The binder covers a largely acidic surface of a DUF6884 domain-containing protein, where loops bearing exposed leucine and tyrosine side chains lie beside one face of a helix. The binder is a 113-residue nanobody, and each chain is numbered sequentially, without an antibody numbering scheme. Every binding verdict here is computed from a predicted structure, and nothing is measured.

Target sequence: MKIYITHCSAQKNDLVKGSAVPPDVLYTSSKIQGFINNCKKLNVEWAIFSDLYGVIFSYEQIEWYDKHPNKVTETEYQQLLSEFDEKLRNYSEIWFYHHPKYFHKIYKRILDETTLKNKLHTFTHIYEIT

Starting nanobody: DVQLQASGGGSVQAGGSLRLSCVASQNINRNIPMGWYRQVPGSQRERVALIARISTIYAGSVEGRFTISRDNAKNSIYLQMNNLKPEDSAVYYCRASGRLTYWGQGTQVTVSS

Folding the sequences together gives this model.
């Protein structure tokens, strides 16, 4: 069983403040919507990696938030890493989006430090989702 | 299927403290986001505090005075409210969000000047 993951973006749906909603309703950037729509079309599992929530599965409901990856403390990072490993351990393949030029150091650090590294893959373009 | 029970409200003088508790009826995933909201009659509910696994966010009006915490062994979150002001008077609700969103019944907080 495989899962495709992209990291979150700052661009969120202000109309849903005060509600818990799925990530496809919360995140509004064209990059994330393109990723989600492609995964839905191909009927593959997907998630969003959030600087606040960690791994958000497509069926989870989460609240609007504002948190920059530069504001992630060391203690918060260790919990994000622990949760990443816990939530994803039963997947046989984990595909994480890695923009070739712009990729925040906390995401790179997750990929380098996860105990799941042996089943971790990266992709740079949505056409690699199969 | 999950019921949230909020408690710990009451009446207090300005400058006082209260601690709210929210207990879930069943074990909930310790990663599930939870939070506290408050509502004054005639207004929309506003988020007071949110806790993900450990990361927290506060409304600006309560930052430095309120602290949200989580005890997964007791299926609970708490809101420690210090240096209370009359404008903190409201019905306080807890919320949990995972596959579904669950709301607790409110608990009234009244701060007299």
């Amino acid at each position: 069983m495989k899962i495709y993951i992209t990291h979150c973006s700052a661009q969120k749906n202000d109309l849903v403040k005060g509600s818990a909603v799925p990530p496809d309703v919360l995140y509004t950037s064209s990059k994330i919507q393109g990723f989600i729509n492609n995964c839905k079309k191909l009927n593959v599992e997907w998630a969003i990696f959030s600087d606040l929530y960690g791994v958000i599965f497509s069926y989870e409901q989460i609240e609007w938030y504002d948190k920059h990856p530069n504001k992630v403390t060391e203690t918060e990072y260790q919990q994000l890493l622990s949760e990443f490993d816990e939530k994803l351990r039963n997947y046989s393949e984990i595909w994480f989006y890695h923009h070739p030029k712009y990729f925040h150091k906390i995401y790179k650090r997750i990929l380098d430090e996860t105990t799941l590294k042996n089943k971790l893959h990266t992709f740079t373009h949505i056409y690699e989702i199969t | 299927d999950v019921q949230l029970q909020a408690s710990g409200g009451g009446s207090v003088q300005a400058g006082g403290s209260l601690r709210l508790s929210c207990v879930a009826s069943q074990n909930i995933n310790r990663n599930i986001p939870m939070g506290w909201y408050r509502q004054v009659p005639g207004s929309q509910r506003e988020r007071v505090a949110l806790i993900a696994r450990i990361s927290t966010i506060y409304a600006g009006s309560v930052e430095g005075r309120f602290t949200i915490s989580r005890d997964n062994a007791k299926n609970s979150i708490y809101l420690q409210m210090n240096n209370l002001k009359p404008e903190d008077s409201a019905v306080y609700y807890c919320r949990a969000s995972g596959r579904l969103t669950y709301w607790g019944q409110g608990t009234q907080v009244t701060v007299s000047s």

At the start, the binder's Tyr37, Arg47 and Arg95 converge on target Glu63. CDR2 lies across target Leu52, Tyr53 and the helix, CDR1 reaches target Glu83 and Glu86, and CDR3 forms hydrogen bonds with target Gln61.

The first round models R30K with I57P, and the pair appears to impair binding severely. Binder Arg30 forms a salt bridge with target Glu86 and binder Ile57 rests on target Leu52, but the variant cannot be placed reliably. Proline may distort CDR2, though neither replacement is tested alone.

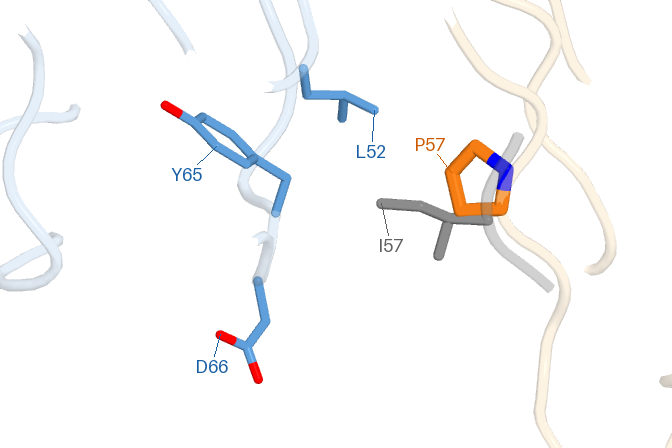
I57P beside target Leu52, Tyr65 and Asp66, with the old side chain gray, the new one orange and target residues blue. In every panel, a dashed line is a polar contact in that particular model; the text follows the consensus of the predictions, so the two can differ.

In round two, L100S with T101S seems to hurt predicted binding badly. Binder Thr101 lies against target Ala20 and hydrogen-bonds to target Gln61, whereas serine only brushes them. Binder position 100 also loses its faint contact with Gln61, so either replacement could be responsible.

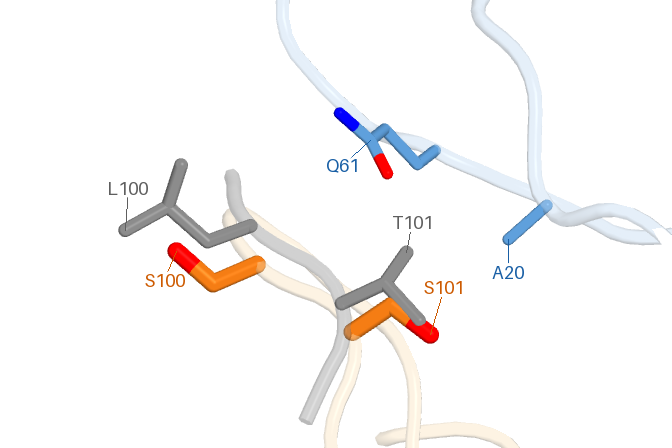
T101S and L100S with target Ala20 and Gln61.

Introducing S55N in round three sharply lowers predicted affinity. Binder Ser55 hydrogen-bonds to target Glu76, while the asparagine variant has no dependable pose. The longer amide may fit poorly where a small hydroxyl side chain sits.

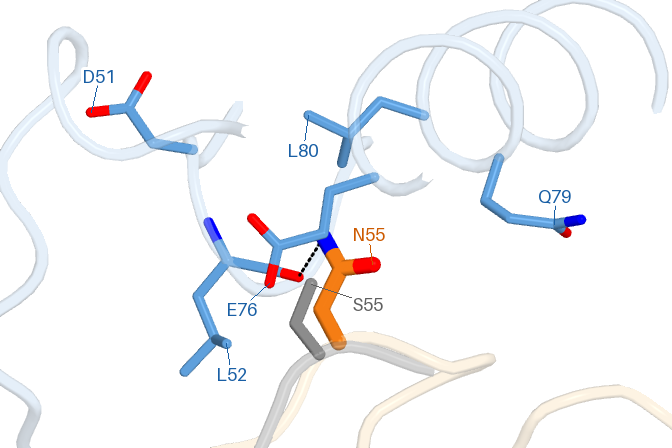
S55N among target Asp51, Leu52, Glu76, Gln79 and Leu80.

Round four compares I32N plus S55T with the current lead, and predicted binding is judged better. Binder Thr55 rests against target Leu52, Lys67 and Glu76, plausibly helped by its extra methyl group. Binder Asn32 grazes target Glu60, where isoleucine has no lasting contact. Both replacements are carried forward, with the credit unresolved.

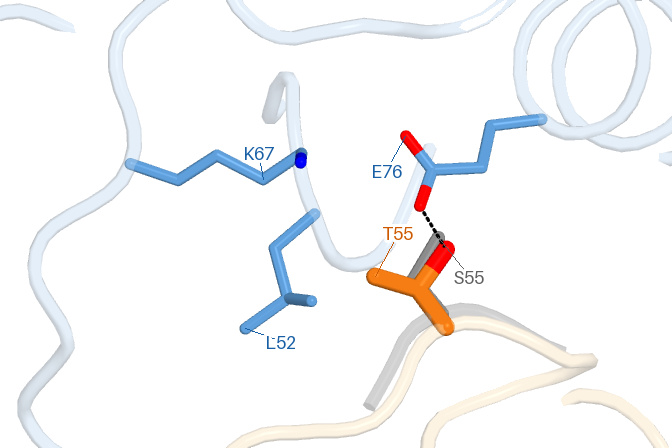
S55T with target Leu52, Lys67 and Glu76.

Modeled in round five are L50K and R99I, which appear to weaken binding greatly. In the current lead, binder Leu50 and Arg99 lean on target Tyr53 and Tyr59, respectively. The variant has no trustworthy placement, so a penalty for burying lysine's charge is only a possibility.

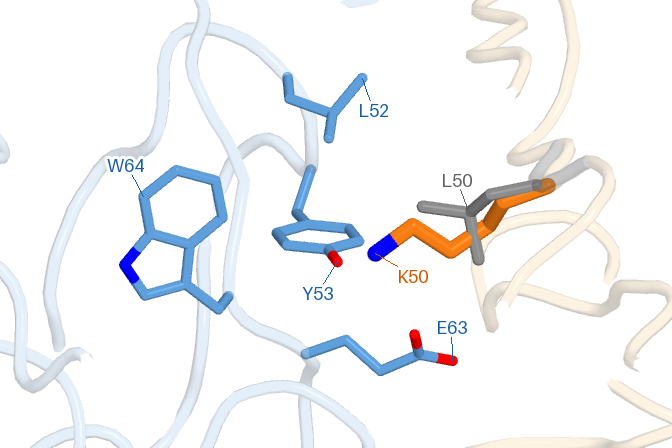
L50K, laid onto the earlier design's pose, with target Leu52, Tyr53, Glu63 and Trp64.

For round six, P33Y with L100A seems to hurt computed binding. Binder Tyr33 keeps proline's contact with target Tyr53, reaches target Ile62 and hydrogen-bonds to target Glu60 and Lys87. However, binder Asn31 and Ala52 lose their contacts with target Glu83 and Leu52. Binder Ala100, like leucine, only skims target Gln61, and its share of the result is unclear.

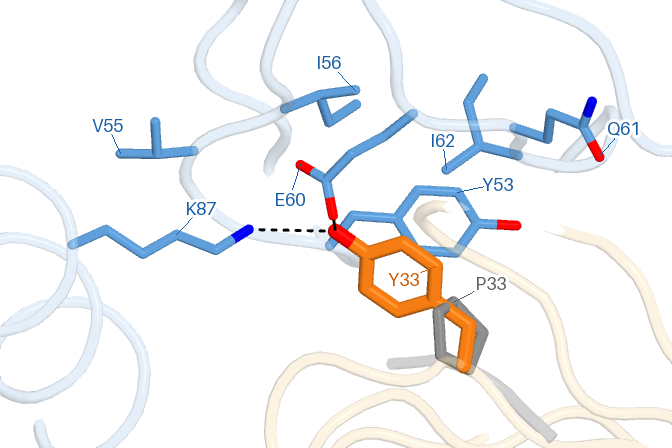
P33Y with target Tyr53, Glu60, Ile62 and Lys87.

Putting N31V and R53K into the binder in round seven greatly lowers its expected affinity. Binder Arg53 bonds to target Gln79, Ser82 and Glu86, while lysine, with fewer hydrogen-bond donors, lies against Gln79 and pairs with target Glu83. Binder Val31 makes no stable contact, and binder Arg30 loses its salt bridge. A thinner polar network along the helix may explain the drop.

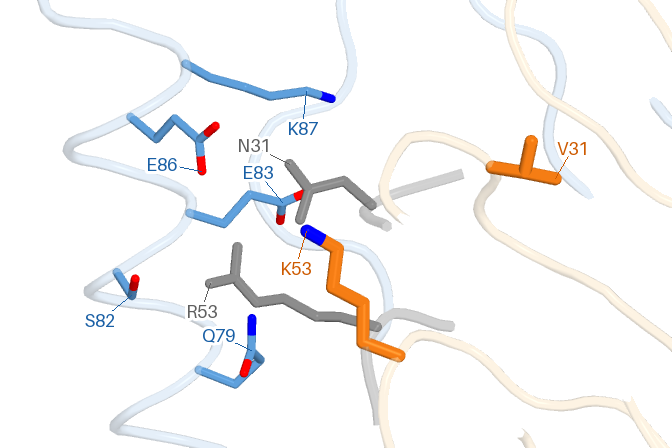
R53K and N31V with target Gln79, Ser82, Glu83, Glu86 and Lys87.

The N31F variant of round eight is weighed against the current lead, and its modeled binding is better. Binder Phe31 gives up asparagine's contact with target Glu83 and finds no steady partner, so the benefit is probably indirect. Binder Asn32 gains a hydrogen bond to the backbone of target Tyr53, and binder Pro33 settles onto target Ile62 and Glu63, although other contacts go, including binder Arg30's salt bridge. N31F is kept.

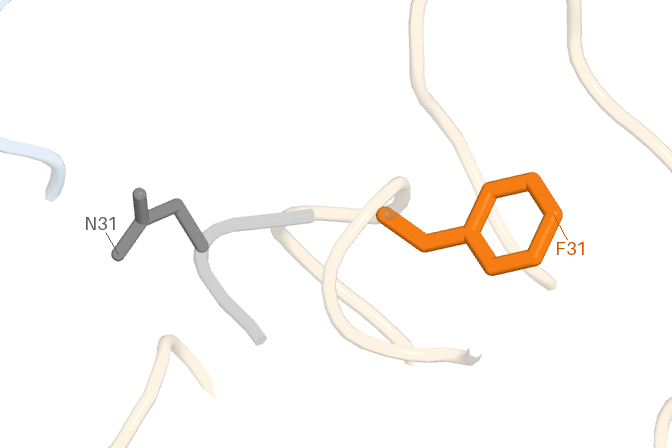
N31F, with the earlier binder laid onto the variant's pose and no target residue near enough to draw.

Round nine models R99K with L100P, and binding appears much impaired. Binder Lys99 exchanges arginine's contact with target Tyr59 for a hydrogen bond to target Gln61, and binder Pro100 makes no lasting contact. The nanobody shifts, and its Tyr37 loses the hydrogen bond to target Glu63, perhaps because proline reshapes CDR3.

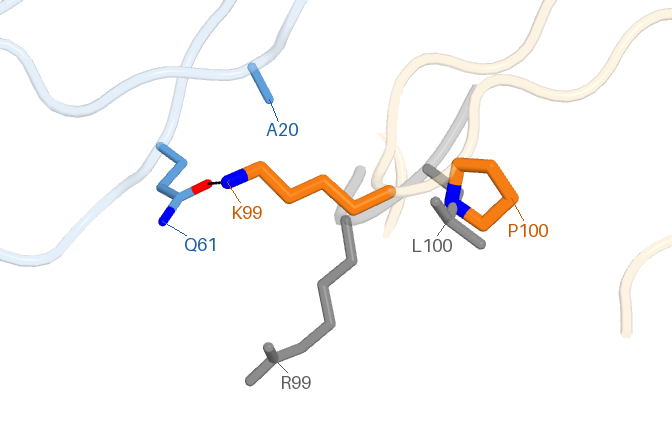
R99K and L100P near target Ala20 and Gln61, with the earlier binder laid onto the variant's pose.

In round ten, L50M with S97Y seems very harmful to predicted binding. Binder Leu50 sits against target Glu63 in the current lead, and binder Ser97 lightly touches target Ala20 and Gln61. Tyrosine may be too bulky there, but the variant's pose is too uncertain to tell.

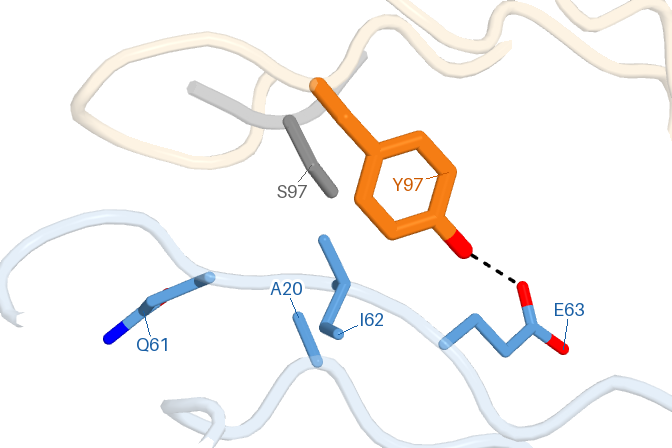
S97Y with target Ala20, Gln61, Ile62 and Glu63.

Introducing N32Q and G98I in round eleven lowers computed affinity steeply. Binder Gln32 and Ile98 preserve the hydrogen bonds to the backbones of target Tyr53 and Gln61, respectively, but the backbone of binder Thr101 lets go of Gln61. A branched residue in place of flexible glycine may strain the loop.

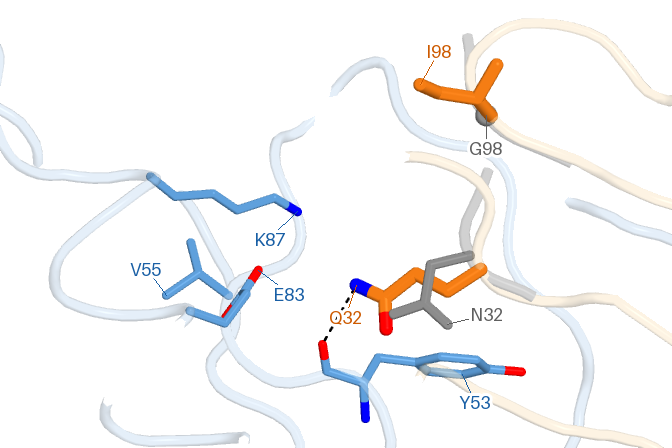
N32Q and G98I with target Tyr53, Val55, Glu83 and Lys87.

Round twelve sets N32I plus L100S against the current lead, and predicted binding is judged far worse. Isoleucine's side chain cannot reproduce the hydrogen bond from binder Asn32 to the backbone of target Tyr53. Binder Ser100 still grazes target Gln61, though losing leucine could carry a separate cost within CDR3.

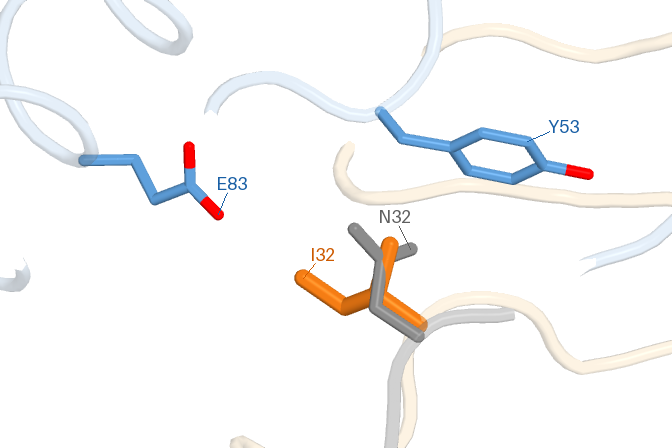
N32I with target Tyr53 and Glu83.

Modeled alone in round thirteen, R95N appears to impair binding severely. Binder Arg95 forms a salt bridge with target Glu63 and a hydrogen bond to the backbone of target Gly18. Asparagine hardly reaches Glu63, which suggests that length and positive charge matter here.

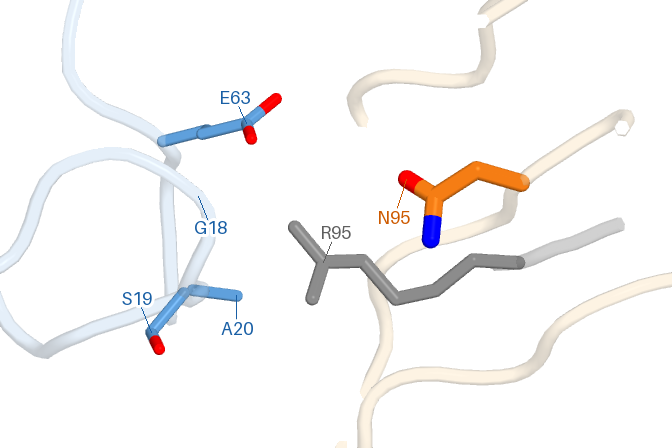
R95N with target Gly18, Ser19, Ala20 and Glu63.

In round fourteen, P33Y with T101S seems to help predicted binding. Binder Tyr33 retains proline's contacts with target Tyr53, Ile62 and Glu63 and adds a hydrogen bond to Glu63. Binder Asn32 moves its hydrogen bond to target Glu60, while binder Ser101 gives up threonine's bonds to target Gln61. Both replacements join the current lead. Each also occurs in an earlier losing pair, so the accompanying replacement or the surrounding sequence evidently matters.

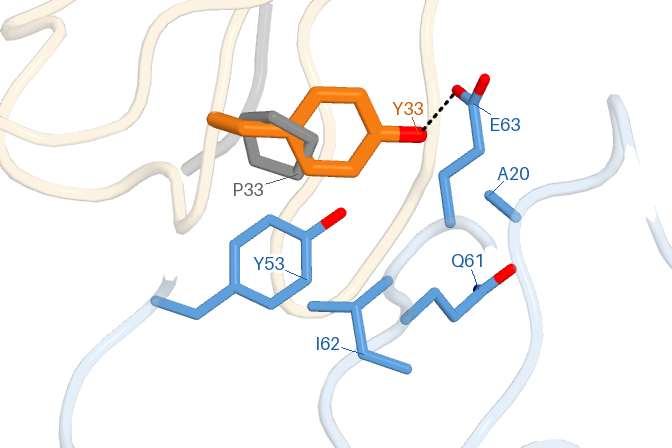
P33Y with target Ala20, Tyr53, Gln61, Ile62 and Glu63.

Bringing N32L and I57W into the binder in round fifteen greatly reduces expected affinity. Binder Leu32 spreads onto target Tyr53 and Ile56 but loses the hydrogen bond to target Glu60. Binder Trp57 trades isoleucine's hydrophobic contact with target Leu52 for a hydrogen bond to target Asp66, and binder Arg95 loses its bond to target Gly18. Any of these losses may contribute.

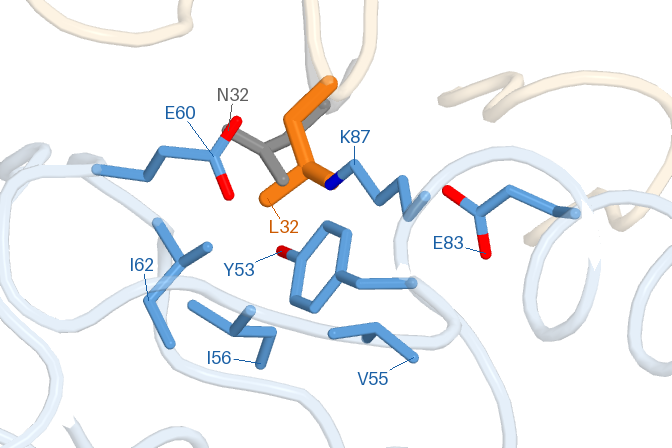
N32L with target Tyr53, Ile56, Glu60 and Ile62.

Round sixteen compares Y33W with the current lead, and its modeled binding is far worse. Tryptophan covers the same target residues but hydrogen-bonds to the backbone of target Gln61 instead of to Glu63. Binder Arg53 also loses its salt bridge with target Glu86, suggesting that the larger ring unsettles its surroundings.

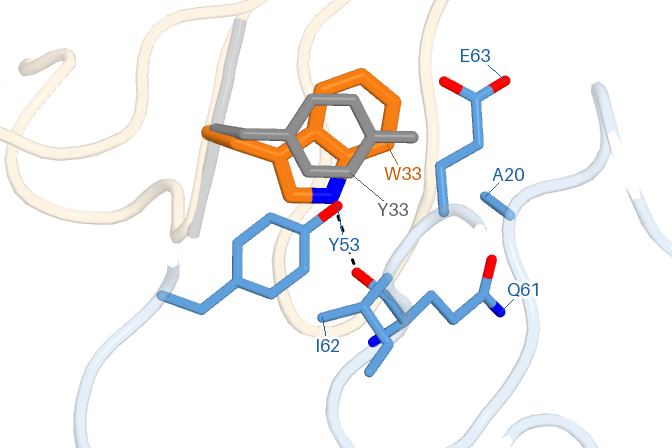
Y33W with target Tyr53, Gln61, Ile62 and Glu63.

Round seventeen models R95F, which appears to weaken binding greatly. Phenylalanine rests on target Ala20 but cannot replace arginine's bonds to target Gly18 and Glu63. As with asparagine, the missing charged group is the likely cause, and new polar contacts elsewhere do not compensate.

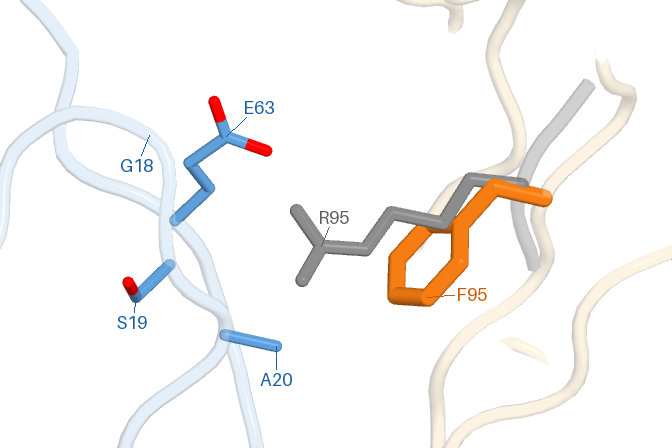
R95F with target Gly18, Ser19, Ala20 and Glu63.

The best design overall comes from round fourteen and carries N31F, I32N, P33Y, S55T and T101S. Its interface is modeled with confidence, and it is predicted to bind far better than the starting nanobody.

Final sequence: DVQLQASGGGSVQAGGSLRLSCVASQNINRFNYMGWYRQVPGSQRERVALIARITTIYAGSVEGRFTISRDNAKNSIYLQMNNLKPEDSAVYYCRASGRLSYWGQGTQVTVSS

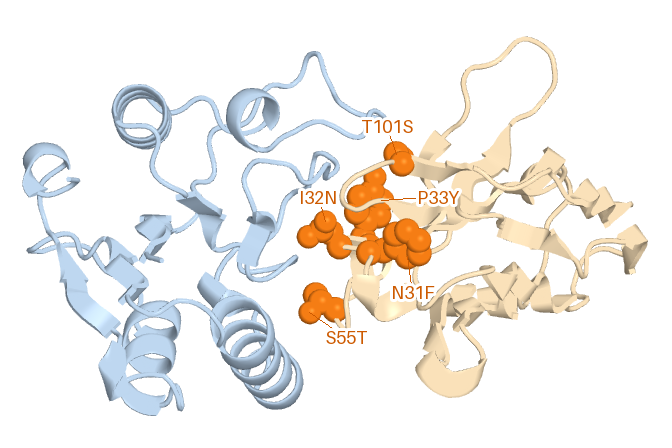
The whole final complex, with the target pale blue, the binder pale orange and side chains that differ from the start as orange spheres.

The predictions favor a binder that surrounds target Glu63 with positive charges and hydrogen-bond donors, here Tyr33, Tyr37, Arg47 and Arg95. Single replacements support arginine at binder position 95 and tyrosine over tryptophan at 33, while positions 37 and 47 remain untested. Along the target's helix and Leu52, the favored binder has arginine at 53, a small hydroxyl side chain at 55 and aliphatic residues at 54 and 57. Its CDR1 has a short polar asparagine at 32 and a phenylalanine at 31 that seems to act indirectly, and its CDR3 backbone pairs with target Gln61 around binder Gly98.

The predictions most clearly disfavor the neutral replacements tried at binder position 95, asparagine at 55 and tryptophan at 33. Paired replacements give weaker warnings against proline in CDR2 or CDR3, added bulk at 57, 97 or 98, and changes to binder Leu50 or Arg99. Every variant that replaces binder Leu100 also fares worse, so that leucine looks worth keeping despite its minimal contact with the target.